# Designing a minibinder for archease

A phenylalanine projects from a helix of the target, with acidic side chains about a turn away on either side. It marks the binding site on archease from Nitrospirota, which a 79-residue minibinder approaches with its second and third helices and its C-terminal tail. All the complexes described here are computer models, so every binding outcome drawn from them is a prediction rather than a measurement.

Target sequence: MSYRAIDVAGDIGLRAEGKTLEECFVNAGLGLYSLITDINLVKPAQKSEISISEETLEDLLVSFLNELIFQFDAYGFIGREIKLELKEKSLKAEVYGESFNPEKHERKLLVKAATYHNLVLKKENDYWIAEIIFDI

Starting binder: QELEELLEEHGEEIAELFDLLEDGDDDELLEFLRDNEDYNDVYQEVFREMIPENPDNPEKQERFQRLYRKFLRIRARIR

Each trial makes one or more swaps in the parent sequence, meaning the best binder so far. Swaps always refer to binder residues.

## 1. L72->A

What happens when a leucine in helix 3 shrinks to alanine?

Prediction: The swap is expected to hurt badly. Leucine lies against the target's N66 and F70, while alanine reaches only N66. The binder's Y68 and R75 also lose packing, which suggests that the leucine helps seat this whole stretch of helix. The parent sequence keeps L72.

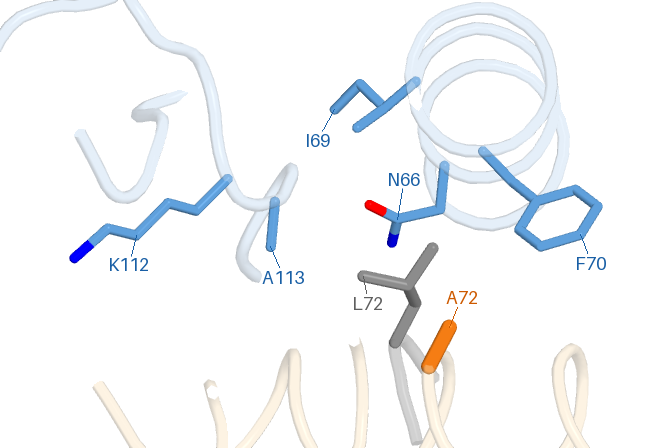
L72->A near target N66 and F70, with the old side chain gray, the new one orange and target residues blue. Each close-up shows one of several predicted models, with close polar atoms joined by dashes; the text counts only contacts that most of the models share.

## 2. D41->H

How does histidine fare in place of an aspartate in helix 2?

Prediction: This variant is predicted to bind worse. Aspartate rests against target K112 and forms a salt bridge with it. Histidine, usually uncharged, only grazes the lysine, so the missing charge pair is a likely cause. D41 stays.

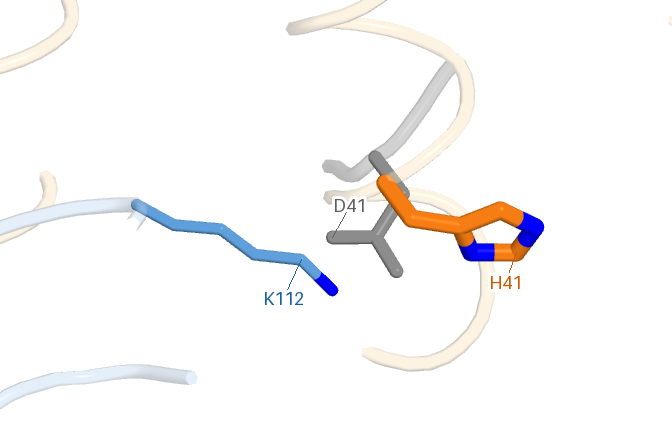
D41->H beside target K112.

## 3. R77->I

What does isoleucine do at the end of helix 3?

Prediction: It is predicted to weaken binding greatly. Arginine forms a salt bridge with target D59 and both hydrogen-bonds to and leans on target Y116. Isoleucine retains only the packing. The lost polar bonds may not be the whole cause, as a short, beta-branched side chain could also fit poorly here. The swap is dropped.

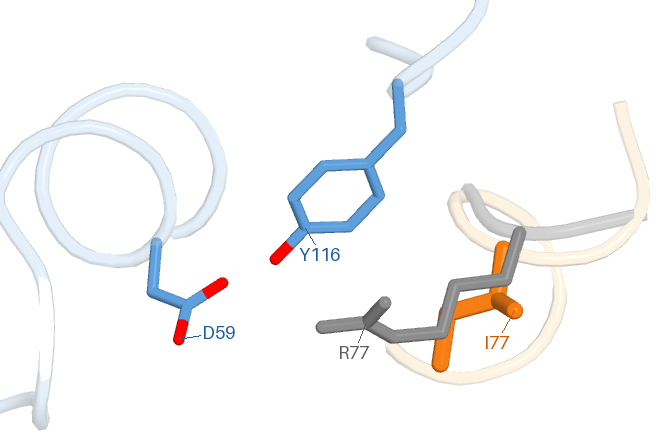
R77->I with target D59 and Y116.

## 4. R69->G/R79->K

What follows from glycine in helix 3 together with lysine at the tail?

Prediction: The pair underperforms in silico by a wide margin. In the parent sequence, R69 pairs with target E67 and lies against F70, while R79 pairs with target D11 and touches H117. The variant cannot be placed reliably on the target, so its contacts are unknown. Glycine removes a side chain and tends to loosen helices, but neither swap is tested alone. Both are discarded.

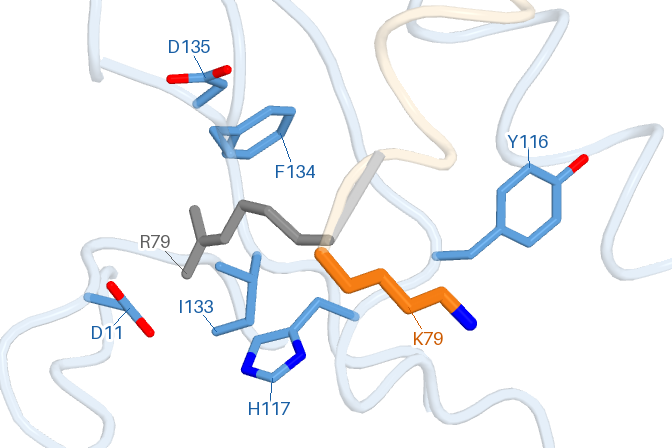
R79->K near target D11, H117 and D135, with the variant laid onto the earlier design's pose.

## 5. R48->L

How does the binder respond when an arginine in helix 2 becomes leucine?

Prediction: Binding is expected to stay about the same. Leucine preserves the packing against target D73 but gives up the salt bridge. That bridge apparently adds little, perhaps because water satisfies these charges about as well as they satisfy each other. The parent sequence is unchanged.

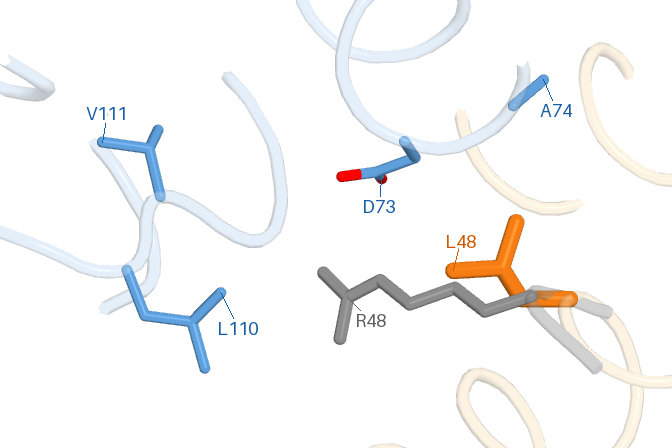
R48->L near target D73, A74, L110 and V111.

## 6. R48->N/Q65->I

What if the same arginine becomes asparagine, and a glutamine in helix 3 becomes isoleucine?

Prediction: The result is expected to be a weaker binder. N48 hardly reaches target D73. I65 still meets the target's F70 ring but cannot make glutamine's hydrogen bond to target Y75. Since the salt bridge at 48 looks dispensable in trial 5, the lost hydrogen bond is a reasonable suspect, though it is not isolated. Neither swap is kept.

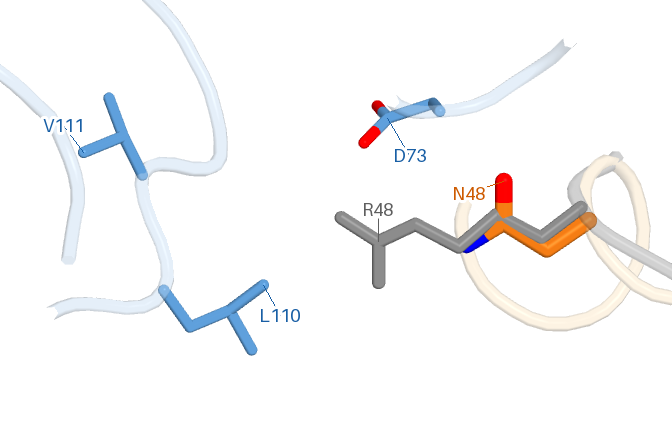
R48->N near target D73, L110 and V111.

## 7. R48->S/Q65->E

How do serine and glutamate fare at those same positions?

Prediction: Together they are predicted to strengthen binding. S48 gives up the salt bridge and only brushes target D73. E65 retains the contact with target F70 and the hydrogen bond to target Y75, and now also nestles against that tyrosine. A carboxylate is a good acceptor for a tyrosine hydroxyl, which may explain the gain, but the credit belongs to the pair. Both swaps enter the parent sequence.

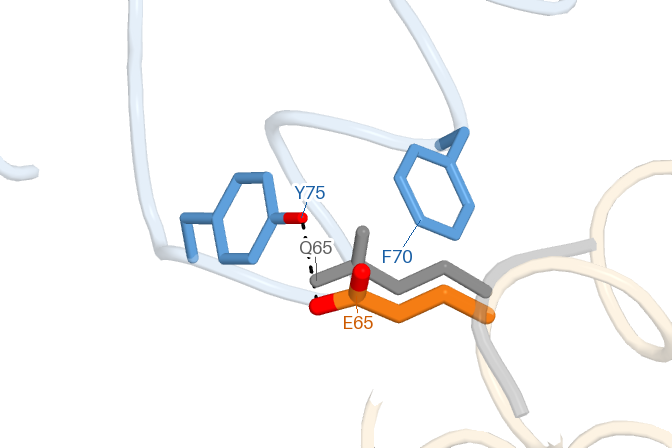
Q65->E with target F70 and Y75.

## 8. Q44->R/R77->K

What comes of an arginine in helix 2 combined with lysine at the end of helix 3?

Prediction: The combination is expected to hurt. Q44 lies along target K112 and hydrogen-bonds to its backbone. R44 trades this for a salt bridge with target D73, while bringing its positive charge close to target R107. K77 still touches target Y116 but loses the polar bonds to it and to D59. Either swap could contribute, and neither is carried forward.

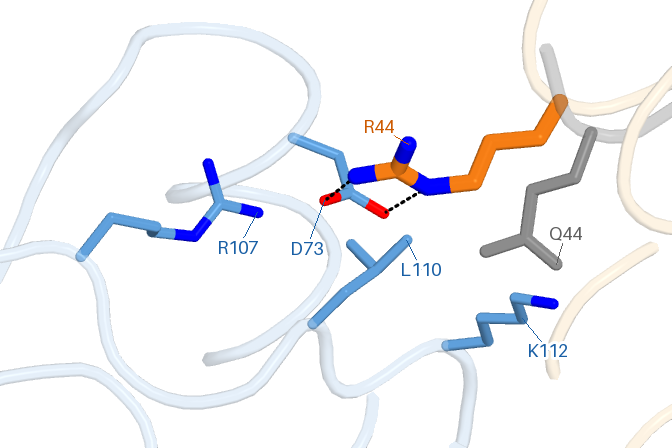
Q44->R among target D73, R107, L110 and K112.

## 9. P52->Q

What is the effect of replacing a proline in helix 2 with glutamine?

Prediction: The variant outperforms the parent sequence in silico. Proline has no lasting contact with the target, whereas glutamine hydrogen-bonds to the backbone of target D73 and A74. Elsewhere, the binder's Q44 stops packing against target K112, and the charge of binder R75 no longer sits close to that lysine. The new bonds probably help, and removing proline may also relax the helix. Q52 is adopted.

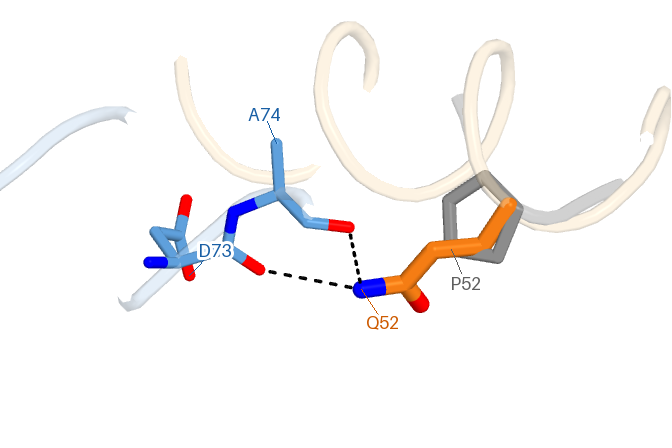
P52->Q beside target D73 and A74.

## 10. R75->E

What does reversing a charge in helix 3 do?

Prediction: The reversal is predicted to weaken binding. Arginine touches target A113 and forms a salt bridge with target D135. Glutamate fits against both residues but sets one negative charge beside another. Several helix 2 contacts also rearrange, yet the change from attraction to repulsion is the simplest explanation. R75 remains.

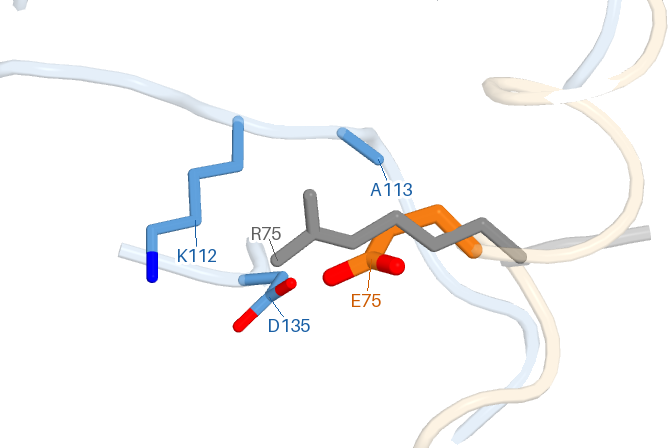
R75->E with target K112, A113 and D135.

## 11. Y39->H/Y68->F

What happens when one tyrosine becomes histidine and another becomes phenylalanine?

Prediction: This design is expected to be a stronger binder. Position 39 makes no sustained target contact with either side chain. F68 keeps its ring against target F70 and D73 but lacks the hydroxyl that bonds to D73. The binder's Q44 now hydrogen-bonds to that aspartate and S48 to its backbone, while S48 and I51 lose some packing. Removing the hydroxyl may free D73 for other partners, although an indirect effect of H39 cannot be excluded. Both swaps join the parent sequence.

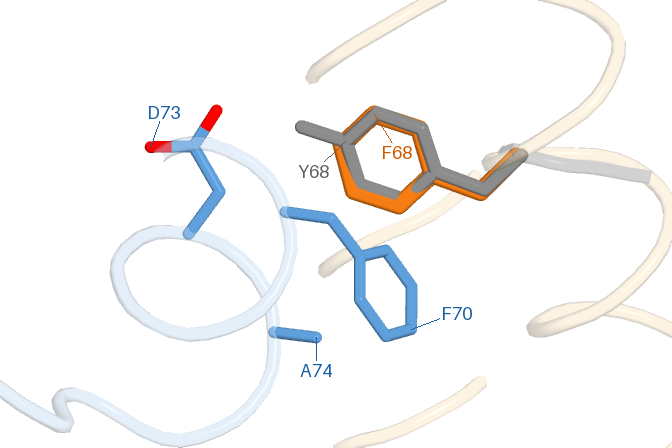
Y68->F near target F70, D73 and A74.

## 12. F32->Y/R73->K

How do conservative swaps in helices 2 and 3 play out?

Prediction: The variant performs about as well as the parent sequence in silico. Neither original residue engages the target steadily. Y32 does not either, and K73 only skims target E54, so the interface has little to gain or lose. The swaps are not retained.

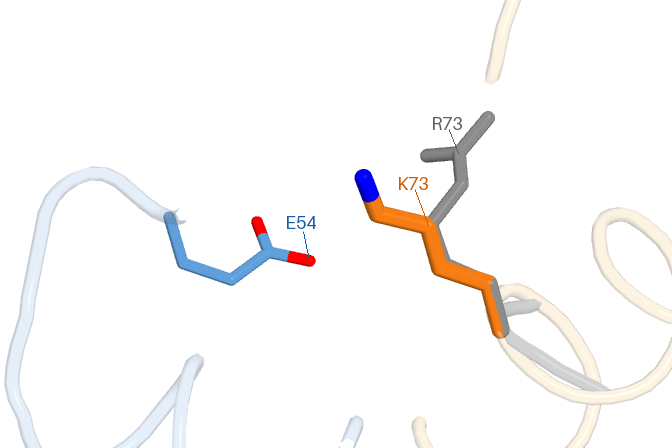
R73->K with target E54.

## 13. L72->G/R79->A

What results from trimming both the helix 3 leucine and the tail arginine?

Prediction: The trimmed design is predicted to bind far worse. G72 loses target F70 and scarcely meets N66. A79 settles against target T115, giving up arginine's salt bridge with D11 and its hydrogen bond and packing with H117. The binder's R77 also loses its hydrogen bond to target Y116. Trial 1 suggests that losing the leucine could account for much of the drop, but the tail may contribute. Both swaps are rejected.

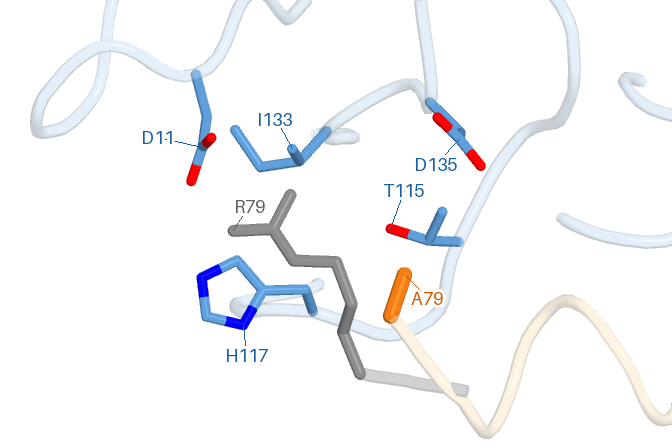
R79->A near target D11, T115 and H117.

## 14. D19->A/E31->A

What if acidic residues in helices 1 and 2 both become alanine?

Prediction: No clear change in binding is expected. Neither position holds a contact with the target before or after, and the reduced negative charge has no evident effect. The parent sequence stays as it is.

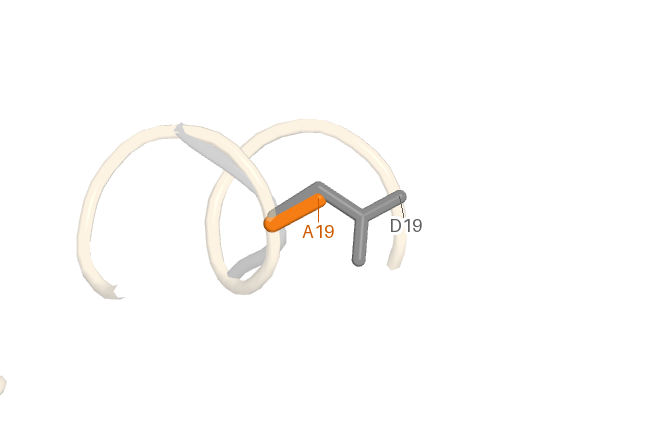
D19->A, with no target residue close enough to be drawn.

## 15. R69->K/R77->K

How do lysines compare with these arginines in helix 3?

Prediction: Modelled binding is roughly unchanged. K69 reproduces the salt bridge with target E67 and the packing against F70. K77 stays against target Y116 but loses the hydrogen bond to it and the salt bridge with D59. Those bonds therefore seem dispensable here, and their loss alone is unlikely to explain trial 3. The arginines are kept.

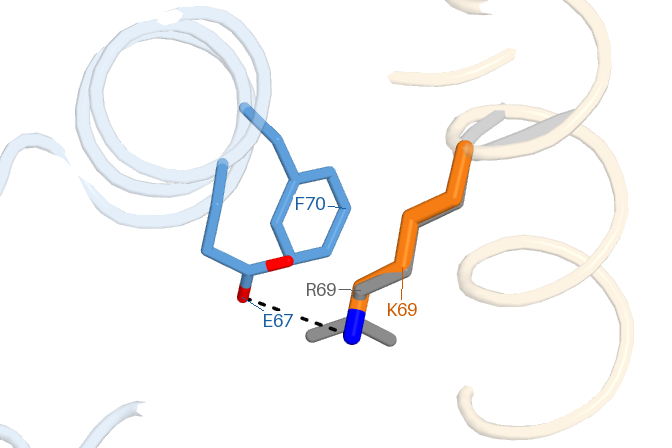
R69->K beside target E67 and F70.

## 16. D41->V/R77->K

What happens when lysine at 77 is paired instead with valine at 41?

Prediction: This pair underperforms in silico. Valine touches target K112 but cannot form aspartate's salt bridge, and K77 again keeps only its packing against target Y116. Because K77 is tolerated in trial 15 and histidine at 41 is costly in trial 2, the missing negative charge is the likelier cause. Neither swap is adopted.

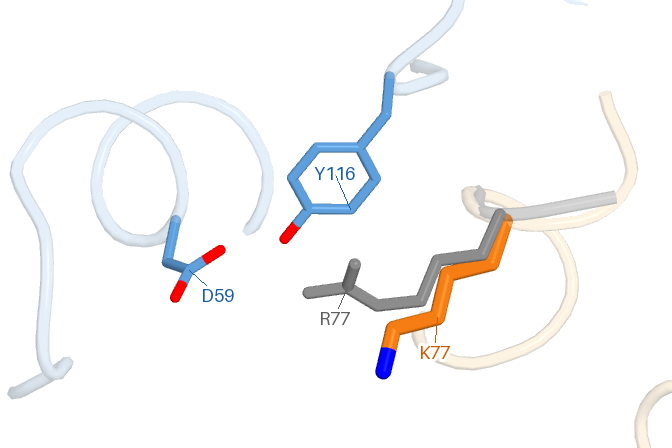
R77->K with target D59 and Y116.

## 17. R77->F/R79->K

How does an aromatic ring at 77 fare alongside lysine at the tail?

Prediction: The variant is predicted to bind about as well as the parent sequence. F77 lies against target Y116 and K79 against target H117, but the hydrogen bonds to those residues are gone, as are the salt bridges with target D59 and D11. Packing may matter more than charge pairing at this end of the binder. The parent sequence is retained.

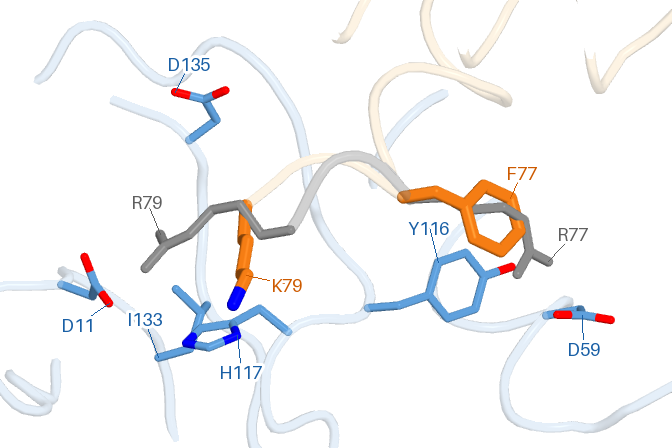
R77->F/R79->K near target D11, D59, Y116 and H117.

## The resulting design

The best design is the one from trial 11, carrying Y39->H/R48->S/P52->Q/Q65->E/Y68->F. It is predicted to bind far better than the starting binder, and its interface is modelled with confidence.

Final binder: QELEELLEEHGEEIAELFDLLEDGDDDELLEFLRDNEDHNDVYQEVFSEMIQENPDNPEKQERFERLFRKFLRIRARIR

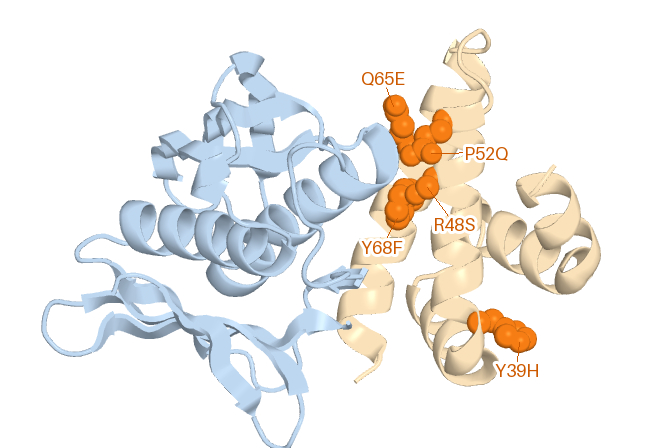
The whole final complex, with the target pale blue, the binder pale orange and side chains that differ from the start as orange spheres.

## What this target wants from a binder

The predictions favor a binder that surrounds target F70 with side chains from helix 3. Leucine at 72 appears central, joined by an aromatic ring at 68 and a long positive residue at 69 that also reaches target E67. At 65, they favor a side chain able to hydrogen-bond to target Y75, with glutamate in the best design.

Around this patch, the favored charges are a negative residue at 41 facing target K112 and a positive one at 75 facing target D135. Near target D73 and A74, the best design uses neutral polar side chains: glutamine at 44, serine at 48 and glutamine at 52, the only swap predicted to help on its own. All of them bond to the target's backbone.

At the C-terminal end, the binder's A76 makes a backbone hydrogen bond with target Y116, and positions 77 and 79 cover target Y116 and H117. Arginine serves at both, while lysine at either position and phenylalanine at 77 are tolerated in some pairings.

The predictions argue against shrinking L72, removing the charge at 41, reversing it at 75 or placing isoleucine at 77. Glycine at 69, isoleucine at 65 and arginine at 44 also look unfavorable, though each is seen only alongside another swap.